A binder for this site on the CinA C-terminal domain-containing protein from Sphingobacterium has to satisfy mixed chemistry. The target presents a β-strand, whose backbone calls for hydrogen-bond partners, flanked by helices on which nonpolar side chains lie among charged ones. The starting design is an 89-residue minibinder. All structures and binding effects described here are model predictions, and experiments might show something different.

Target sequence: MKINEKKLNRIGEQIKLKGYKMSLAESMPAGFFTSIWSLQTESGNYLHGSIVCYAEKIKKEVLKVPGSLIDQYSAESKQVTEAMLVGLAKVIPADIHIAVTGKAFSDSEENSNSIRGDVFLCISCKNKVISQKFQYSSRNAAHIFISAFNTSLDILESLLFK

Starting binder sequence: MKRLEIDVRNDDGELLEPLEYELPEEGASTSTIFRFVLKILDAADDDDVIVTARLYDDDDDEPKSELEVRSIPTDKLRARVLNDDDDDD

Predicted structure:
């Protein structure tokens, strides 16, 4: 499993051509998405920044994710990921926002509603948002991260090209 | 042969376009179906669209797998998130 570099490069060029800015909120991948984008030539022209909101407290205090959503759906959920995107847009305005949560490891407690390999992506460009849960069948956290990143490129391609 | 049925619906659940495709016996992976659904979303003129893909074996009436992808206007997502206080509709 590897990063789809051709698609990544093509999307990066399109973001530059459109003059768009991009920001990210990452829980589970903990900056993995942002670091891959930072490797793109001239990414400083469009990559505004990101927030690694790994702990629940950071989701609540920095991104203003309602605590009731976390209590009701858990921190790894479609609803919390959507709230992270809304909060991100207020903190780091941009044309493109990417929010991601998920589970790369098995939970030690059986009370969780999510399982290893669950990833929640919420990606917006201008006035359109795609929000979706994915399940990657892997015990390897790096494979889950890479798979989720490539899926995010598919979503970005849909939002940026027609 | 496998059969891929795709429904394109608006926010009200109204069927905008039914599509059907025949696939080889090996079918398609979830990621392949997702990328195809994204192309269908791209072709839709509406900002608030739900695409449901169902994969069937040959003559089976029950899908082997189902994927639902929704694009949503940003303002609608924001309103939904901000309405967590009352849990009202």
């Amino acid at each position: 499993m590897k990063i789809n570099e051709k698609k990544l490069n093509r999307i990066g060029e399109q973001i530059k051509l459109k003059g768009y800015k991009m920001s990210l909120a990452e829980s589970m991948p903990a900056g993995f998405f942002t670091s891959i984008w930072s490797l793109q030539t001239e990414s400083g022209n469009y990559l505004h920044g990101s927030i690694v909101c790994y702990a629940e407290k950071i989701k609540k205090e920095v991104l203003k994710v309602p605590g009731s959503l976390i209590d009701q759906y858990s921190a790894e959920s479609k609803q919390v990921t959507e709230a992270m995107l809304v909060g991100l847009a207020k903190v780091i305005p941009a044309d493109i926002h990417i929010a991601v949560t998920g589970k790369a490891f098995s939970d030690s407690e059986e009370n969780s509603n999510s399982i290893r390999g669950d990833v929640f992506l919420c990606i917006s460009c201008k006035n359109k948002v795609i929000s979706q849960k994915f399940q990657y069948s892997s015990r390897n956290a790096a494979h889950i991260f890479i798979s989720a990143f490539n899926t995010s490129l598919d979503i970005l391609e849909s939002l940026l090209f027609k | 042969m496998k059969r891929l049925e795709i429904d394109v619906r608006n926010d009200d659940g109204e069927l905008l376009e039914p599509l059907e495709y025949e696939l080889p016996e090996e079918g398609a992976s979830t990621s392949t179906i997702f990328r195809f659904v994204l192309k269908i979303l791209d072709a839709a003129d509406d900002d608030d669209v739900i695409v449901t893909a169902r994969l069937y074996d040959d003559d089976d009436d029950e899908p082997k797998s189902e994927l639902e992808v929704r694009s949503i206007p940003t303002d609608k997502l924001r309103a939904r998130v901000l309405n967590d206080d009352d849990d009202d509709d």

At the start, the binder's first helix rests on target F134, T151, D154, I155 and S158. Its fourth strand pairs with the target strand at V129, and its second helix covers target E82, A83 and V86. Each round makes one substitution in the binder and compares the result with the parent sequence, meaning the best design so far.

Round 1 tests L67Q in the fourth strand, where leucine only grazes target Q132. Introduced into the starting design, L67Q produces a predicted gain in binding and is carried forward. The glutamine makes no consistent target contact at this stage, so the contacts do not explain the gain. A polar side chain may simply suit a position where leucine has little to bury itself against.

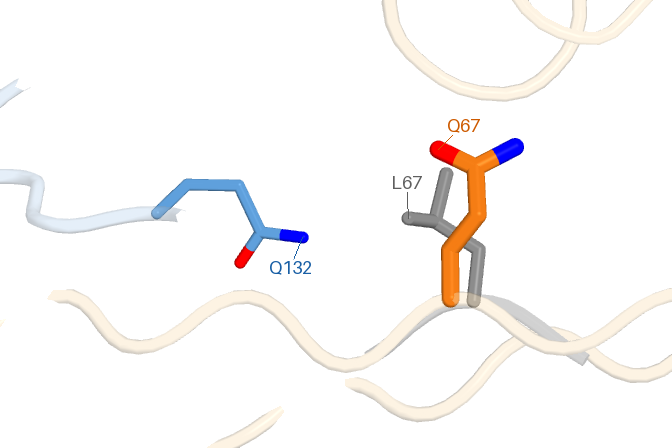
L67Q near target Q132, with the old side chain in gray, the new one in orange and target residues in blue. The close-ups each come from a single predicted structure, whose polar contacts are dashed; only those that persist from model to model count as bonds in the text.

Round 2 tests L77F in the second helix, where leucine packs against target E82 and V129. When L77F is introduced, predicted binding improves, and the parent sequence becomes L67Q+L77F. The phenylalanine keeps those contacts and also lies against target L85, V86 and C122. Its larger ring probably fills a mostly nonpolar recess between the target's helix and strands more completely.

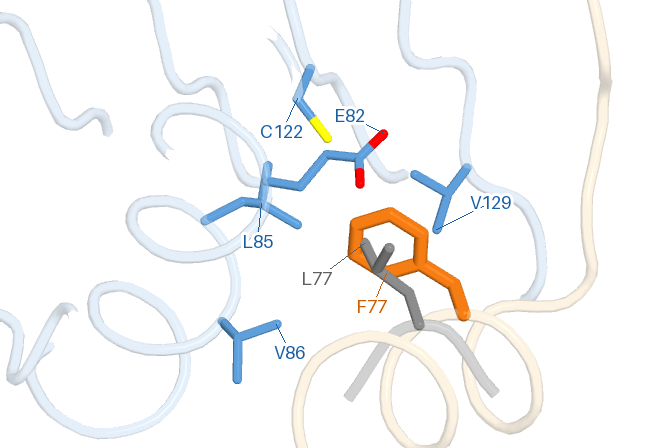
L77F with target E82, L85, V86, C122 and V129.

Round 3 tests F77Y, adding a hydroxyl to the ring that sits among target E82, L85, V86, C122 and V129. Predicted binding is greatly weakened relative to the parent sequence, and F77 stays. The variant cannot be placed on the target with confidence. A recess that accepts leucine and favors phenylalanine plausibly offers neither room nor a hydrogen-bond partner for the hydroxyl.

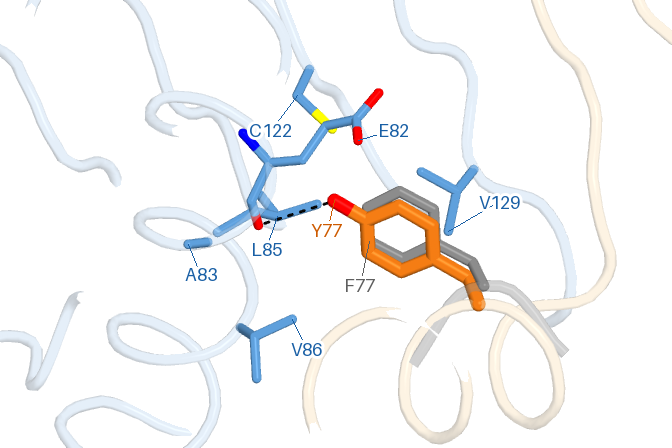
F77Y with target E82, A83, L85, V86, C122 and V129.

Round 4 tests S71L in the fourth strand, where serine lightly touches target K128, V129 and I130. The predicted effect on binding is strongly detrimental, and the substitution is dropped. No reliable bound structure emerges. The position adjoins binder I72, which pairs with the target backbone, so a bulky side chain may keep the strands from closing together.

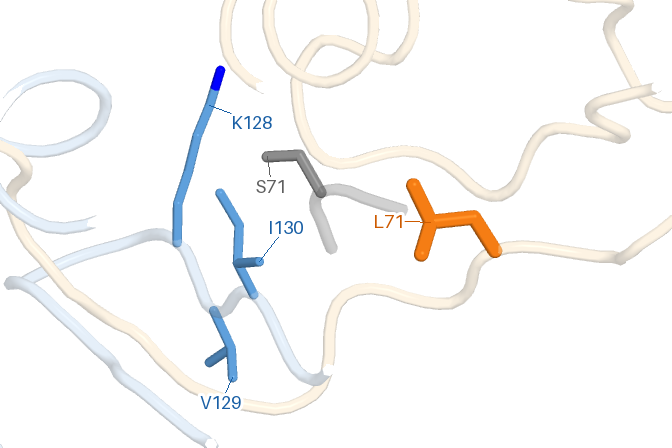
S71L laid onto the earlier design's pose, with target K128, V129 and I130.

Round 5 tests L41G in the first helix, where leucine makes only marginal contact with target K162. For this variant, the computed strength of binding shrinks sharply, and L41 is retained. The binding mode becomes uncertain. So slight a contact hardly accounts for the loss, but glycine favors helices poorly and removes any support that the leucine gives the binder's own fold.

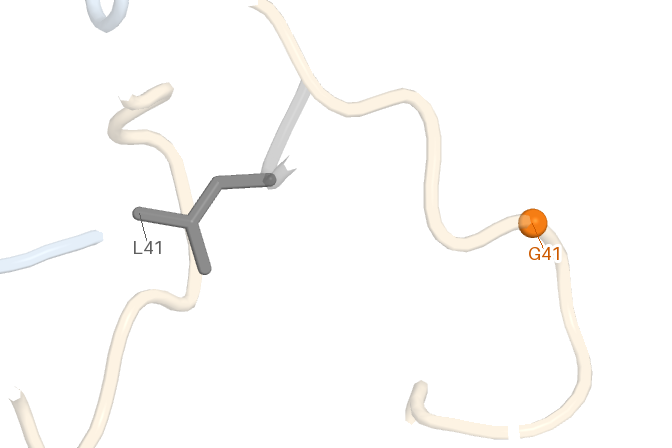
L41G laid onto the earlier design's pose, with no target residue close enough to be drawn.

Round 6 tests R70L in the fourth strand, where arginine brushes target V129, I130 and S131. Introducing R70L is expected to lower binding substantially, so the parent sequence is unchanged. The variant has no dependable pose, and the arginine's light contacts do not reveal why. A long, polar side chain may suit this strand position better than a branched, nonpolar one.

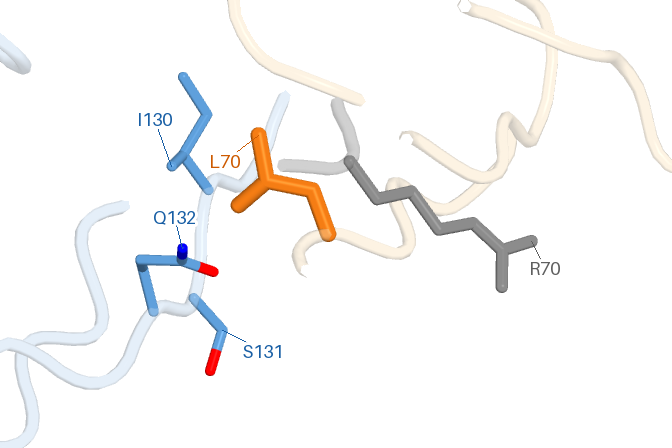
R70L laid onto the earlier design's pose, with target I130, S131 and Q132.

Round 7 tests S71T, a more conservative change to the serine beside target K128, V129 and I130. Introduced into the parent sequence, it produces a loss in predicted binding and is not kept. The threonine packs against target K128, but binder L82 loses its contact with target V86. Both replacements at position 71 are larger than serine, and the bulkier one fares worse, which suggests that space here is tight.

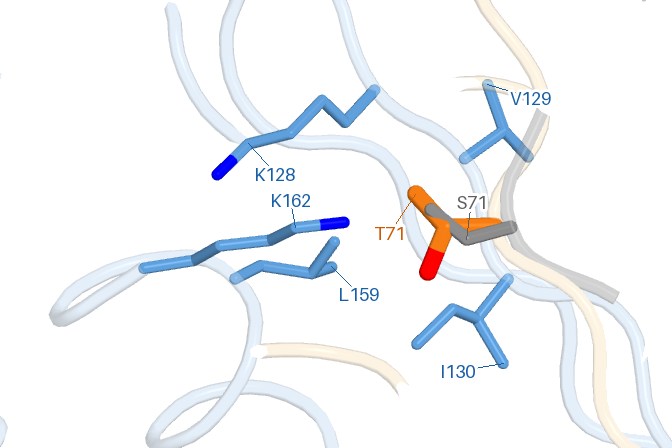
S71T with target K128, V129, I130, L159 and K162.

Round 8 tests A44S in the first helix, where alanine just reaches target K162. With the serine in place, modelled binding holds about steady, and the parent sequence keeps A44. The serine has no persistent target contact. This position appears peripheral enough for an added hydroxyl to matter little.

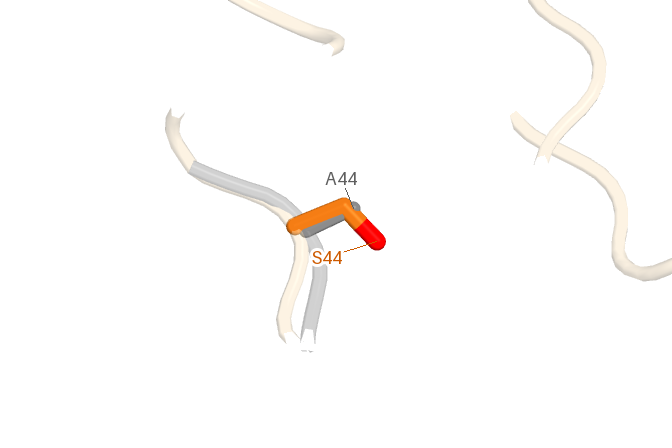
A44S, with no target residue close enough to be drawn.

Round 9 tests T74Q in the second helix. The threonine hydrogen-bonds to the backbone of target K126, N127 and K128, makes a backbone-to-backbone bond with N127, and packs against N127 and V129. Predicted binding is essentially unchanged, and T74 stays. The glutamine preserves the packing, the bond to K126 and the backbone-to-backbone bond, while trading the other hydrogen bonds for one to target S124. The exchange appears to be roughly even.

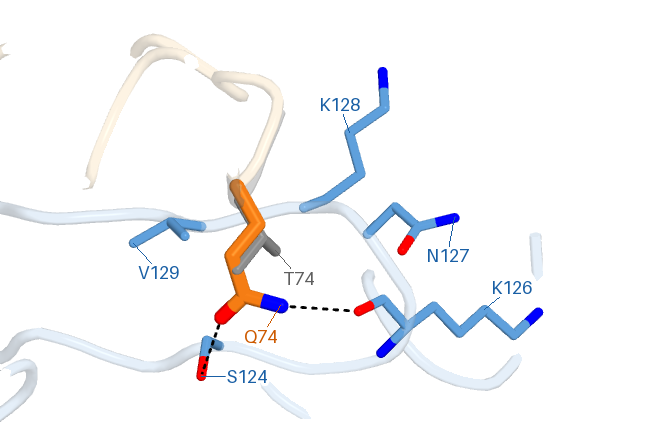
T74Q with target S124, K126, N127, K128 and V129.

Round 10 tests L41F, at the leucine that skims target K162. The computed effect on binding is detrimental, and the substitution is discarded. The phenylalanine packs against target I130, and binder D85 gains a contact with target P66, so the loss is not evident from the contacts. Since glycine is also disfavored, leucine may have the size that best seats this helix within the binder.

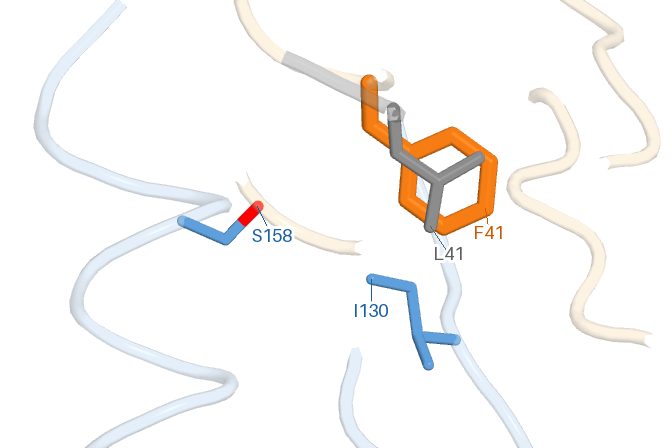
L41F with target I130 and S158.

Round 11 tests R78W in the second helix, where arginine has slight contact with target V86 and A89. The predicted strength of binding falls, and R78 is retained. The tryptophan packs against both residues, but binder F77 loses target V86 and binder V81 loses target A83. The large indole seems to gain its contacts at the expense of better-placed neighbors.

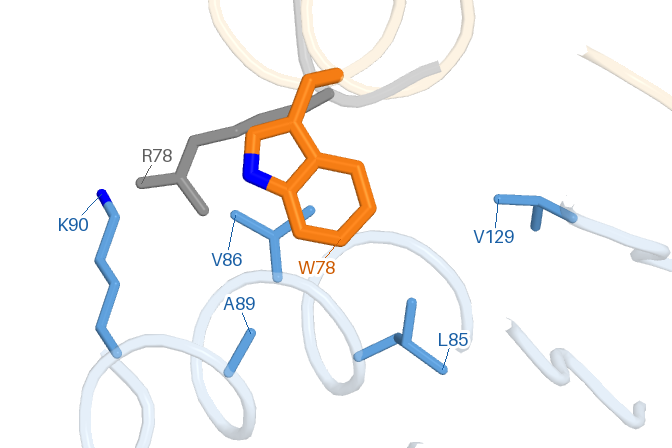
R78W with target L85, V86, A89, K90 and V129.

Round 12 tests F34L in the first helix, where phenylalanine packs against target F134, T151 and I155. Introducing F34L is predicted to raise binding, and the parent sequence becomes L67Q+L77F+F34L. The leucine contacts target T151 and D154. Binder T30 now packs against target F134, binder S31 hydrogen-bonds to target D154, and binder L38 reaches target I155. In exchange, the salt bridge from binder R35 to target D154 disappears, as do the hydrogen bonds from binder D42 to target S158 and from binder E68 to the target Q132 backbone. The smaller side chain probably lets the helix settle into a better overall fit.

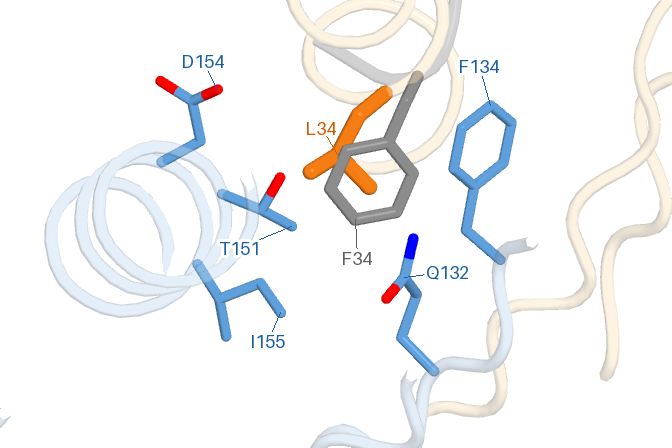
F34L with target Q132, F134, T151, D154 and I155.

Round 13 tests L38W one turn along that helix, where leucine lies against target D154, I155 and S158. The substitution produces a large loss in predicted binding and is not adopted. The tryptophan keeps I155 and S158 and trades D154 for target I130, while binder D42 forms a salt bridge with target K162. However, binder T30, S31 and L34 lose their respective contacts with target F134, D154 and T151. The added bulk likely levers the early part of the helix away.

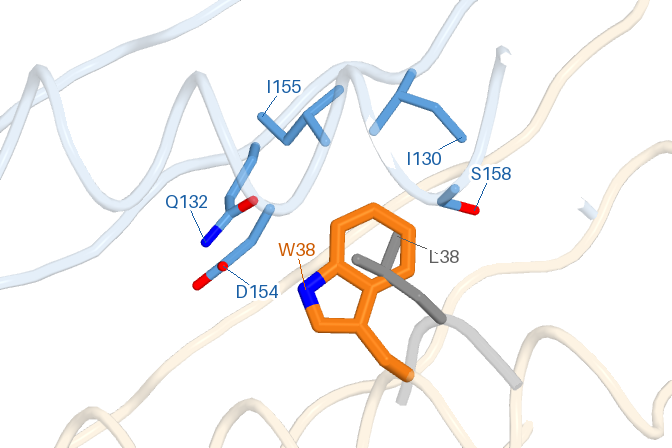
L38W with target I130, Q132, D154, I155 and S158.

Round 14 tests P73S at the end of the fourth strand, where proline grazes target N127. When P73S is introduced, predicted binding declines steeply, and P73 stays. The serine touches N127 just as lightly, but contacts shift elsewhere. Binder D42 meets target K162 and binder E68 forms a salt bridge with target K78, while binder S65, T74 and R80 lose, respectively, packing on target F134, packing on target V129 and a salt bridge with target E82. Proline's rigidity may hold the junction of strand and helix in shape.

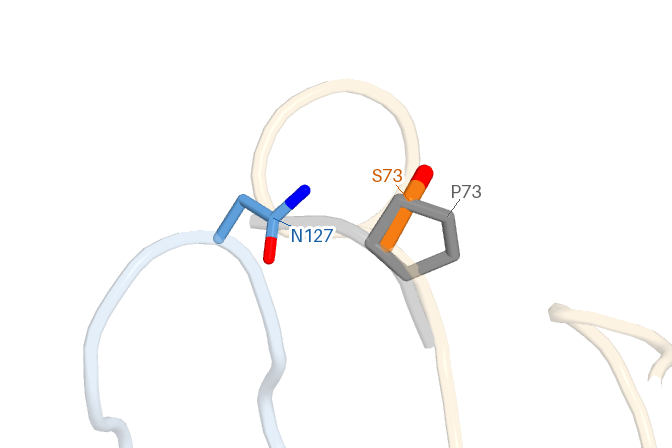
P73S with target N127.

Round 15 tests R70V. In the current parent sequence, the arginine forms a backbone-to-backbone hydrogen bond with target S131 and lies near the like-charged target K78. Modelled binding is much weaker with valine, and R70 is kept. The pose shifts, and position 70 pairs with target V129 instead. Binder S31 and L34 lose target D154 and T151, respectively, and binder R35 moves away from the like-charged target K7. Easing these apparent repulsions does not compensate. Taken with R70L, the result suggests that a branched, nonpolar residue here destabilizes the strand alignment.

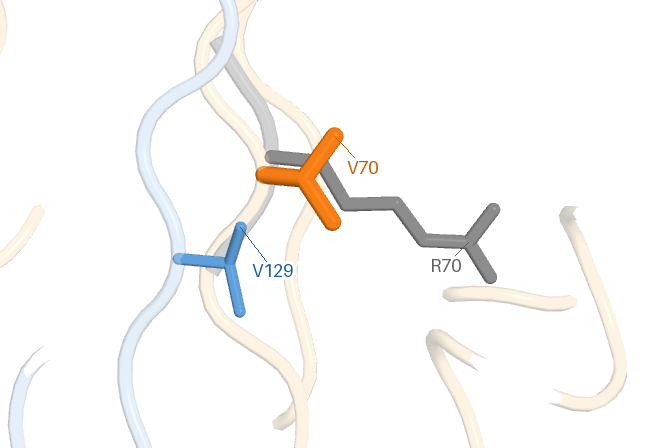
R70V with target V129, showing the old binder laid onto the new pose.

Round 16 tests T74K, at the threonine that hydrogen-bonds to the backbone of target K126, N127 and K128 and packs against N127 and V129. The predicted effect on binding is about neutral, and the parent sequence stands. The lysine retains the packing and the backbone-to-backbone bond with N127 but loses the other hydrogen bonds. Threonine, glutamine and lysine all share those retained features, which are therefore likely to be what matters here.

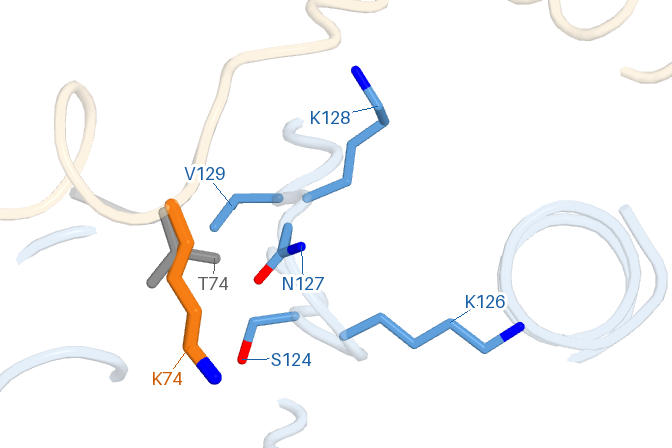
T74K with target S124, K126, N127, K128 and V129.

The best design overall is L67Q+L77F+F34L, which is predicted to bind far better than the starting design and has a confidently modelled interface. In this complex, binder Q67 hydrogen-bonds to target Q132 and packs against target F134, contacts it lacks when first introduced.

Final binder sequence: MKRLEIDVRNDDGELLEPLEYELPEEGASTSTILRFVLKILDAADDDDVIVTARLYDDDDDEPKSEQEVRSIPTDKFRARVLNDDDDDD

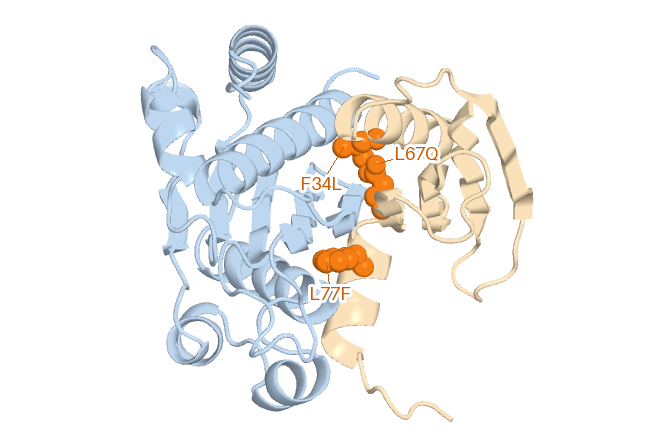
The whole final complex, with the target in pale blue, the binder in pale orange and the side chains that differ from the start as orange spheres.

For this target, the predictions favor a binder strand whose backbone, at positions 68, 70, 72 and 74, pairs with target K133, S131, V129 and N127. Along it, they prefer glutamine at binder position 67, arginine at 70, a small serine at 71 and proline at 73, while 74 accepts several polar side chains. On one flank, they favor phenylalanine at binder position 77 against target L85, V86, C122 and V129, accompanied by binder V81 on target A83 and V86 and by a salt bridge from binder R80 to target E82. On the other, they favor leucines at binder positions 34 and 38 over target T151, D154, I155 and S158, with another at 41.

The predictions disfavor a hydroxyl on the ring at binder position 77, branched nonpolar residues at 70, added bulk at 71, serine at 73, glycine at 41, and aromatic side chains of the kinds tried at 34, 38, 41 and 78. Extra size is rewarded only at 77, where it appears to fill a recess without displacing neighboring contacts.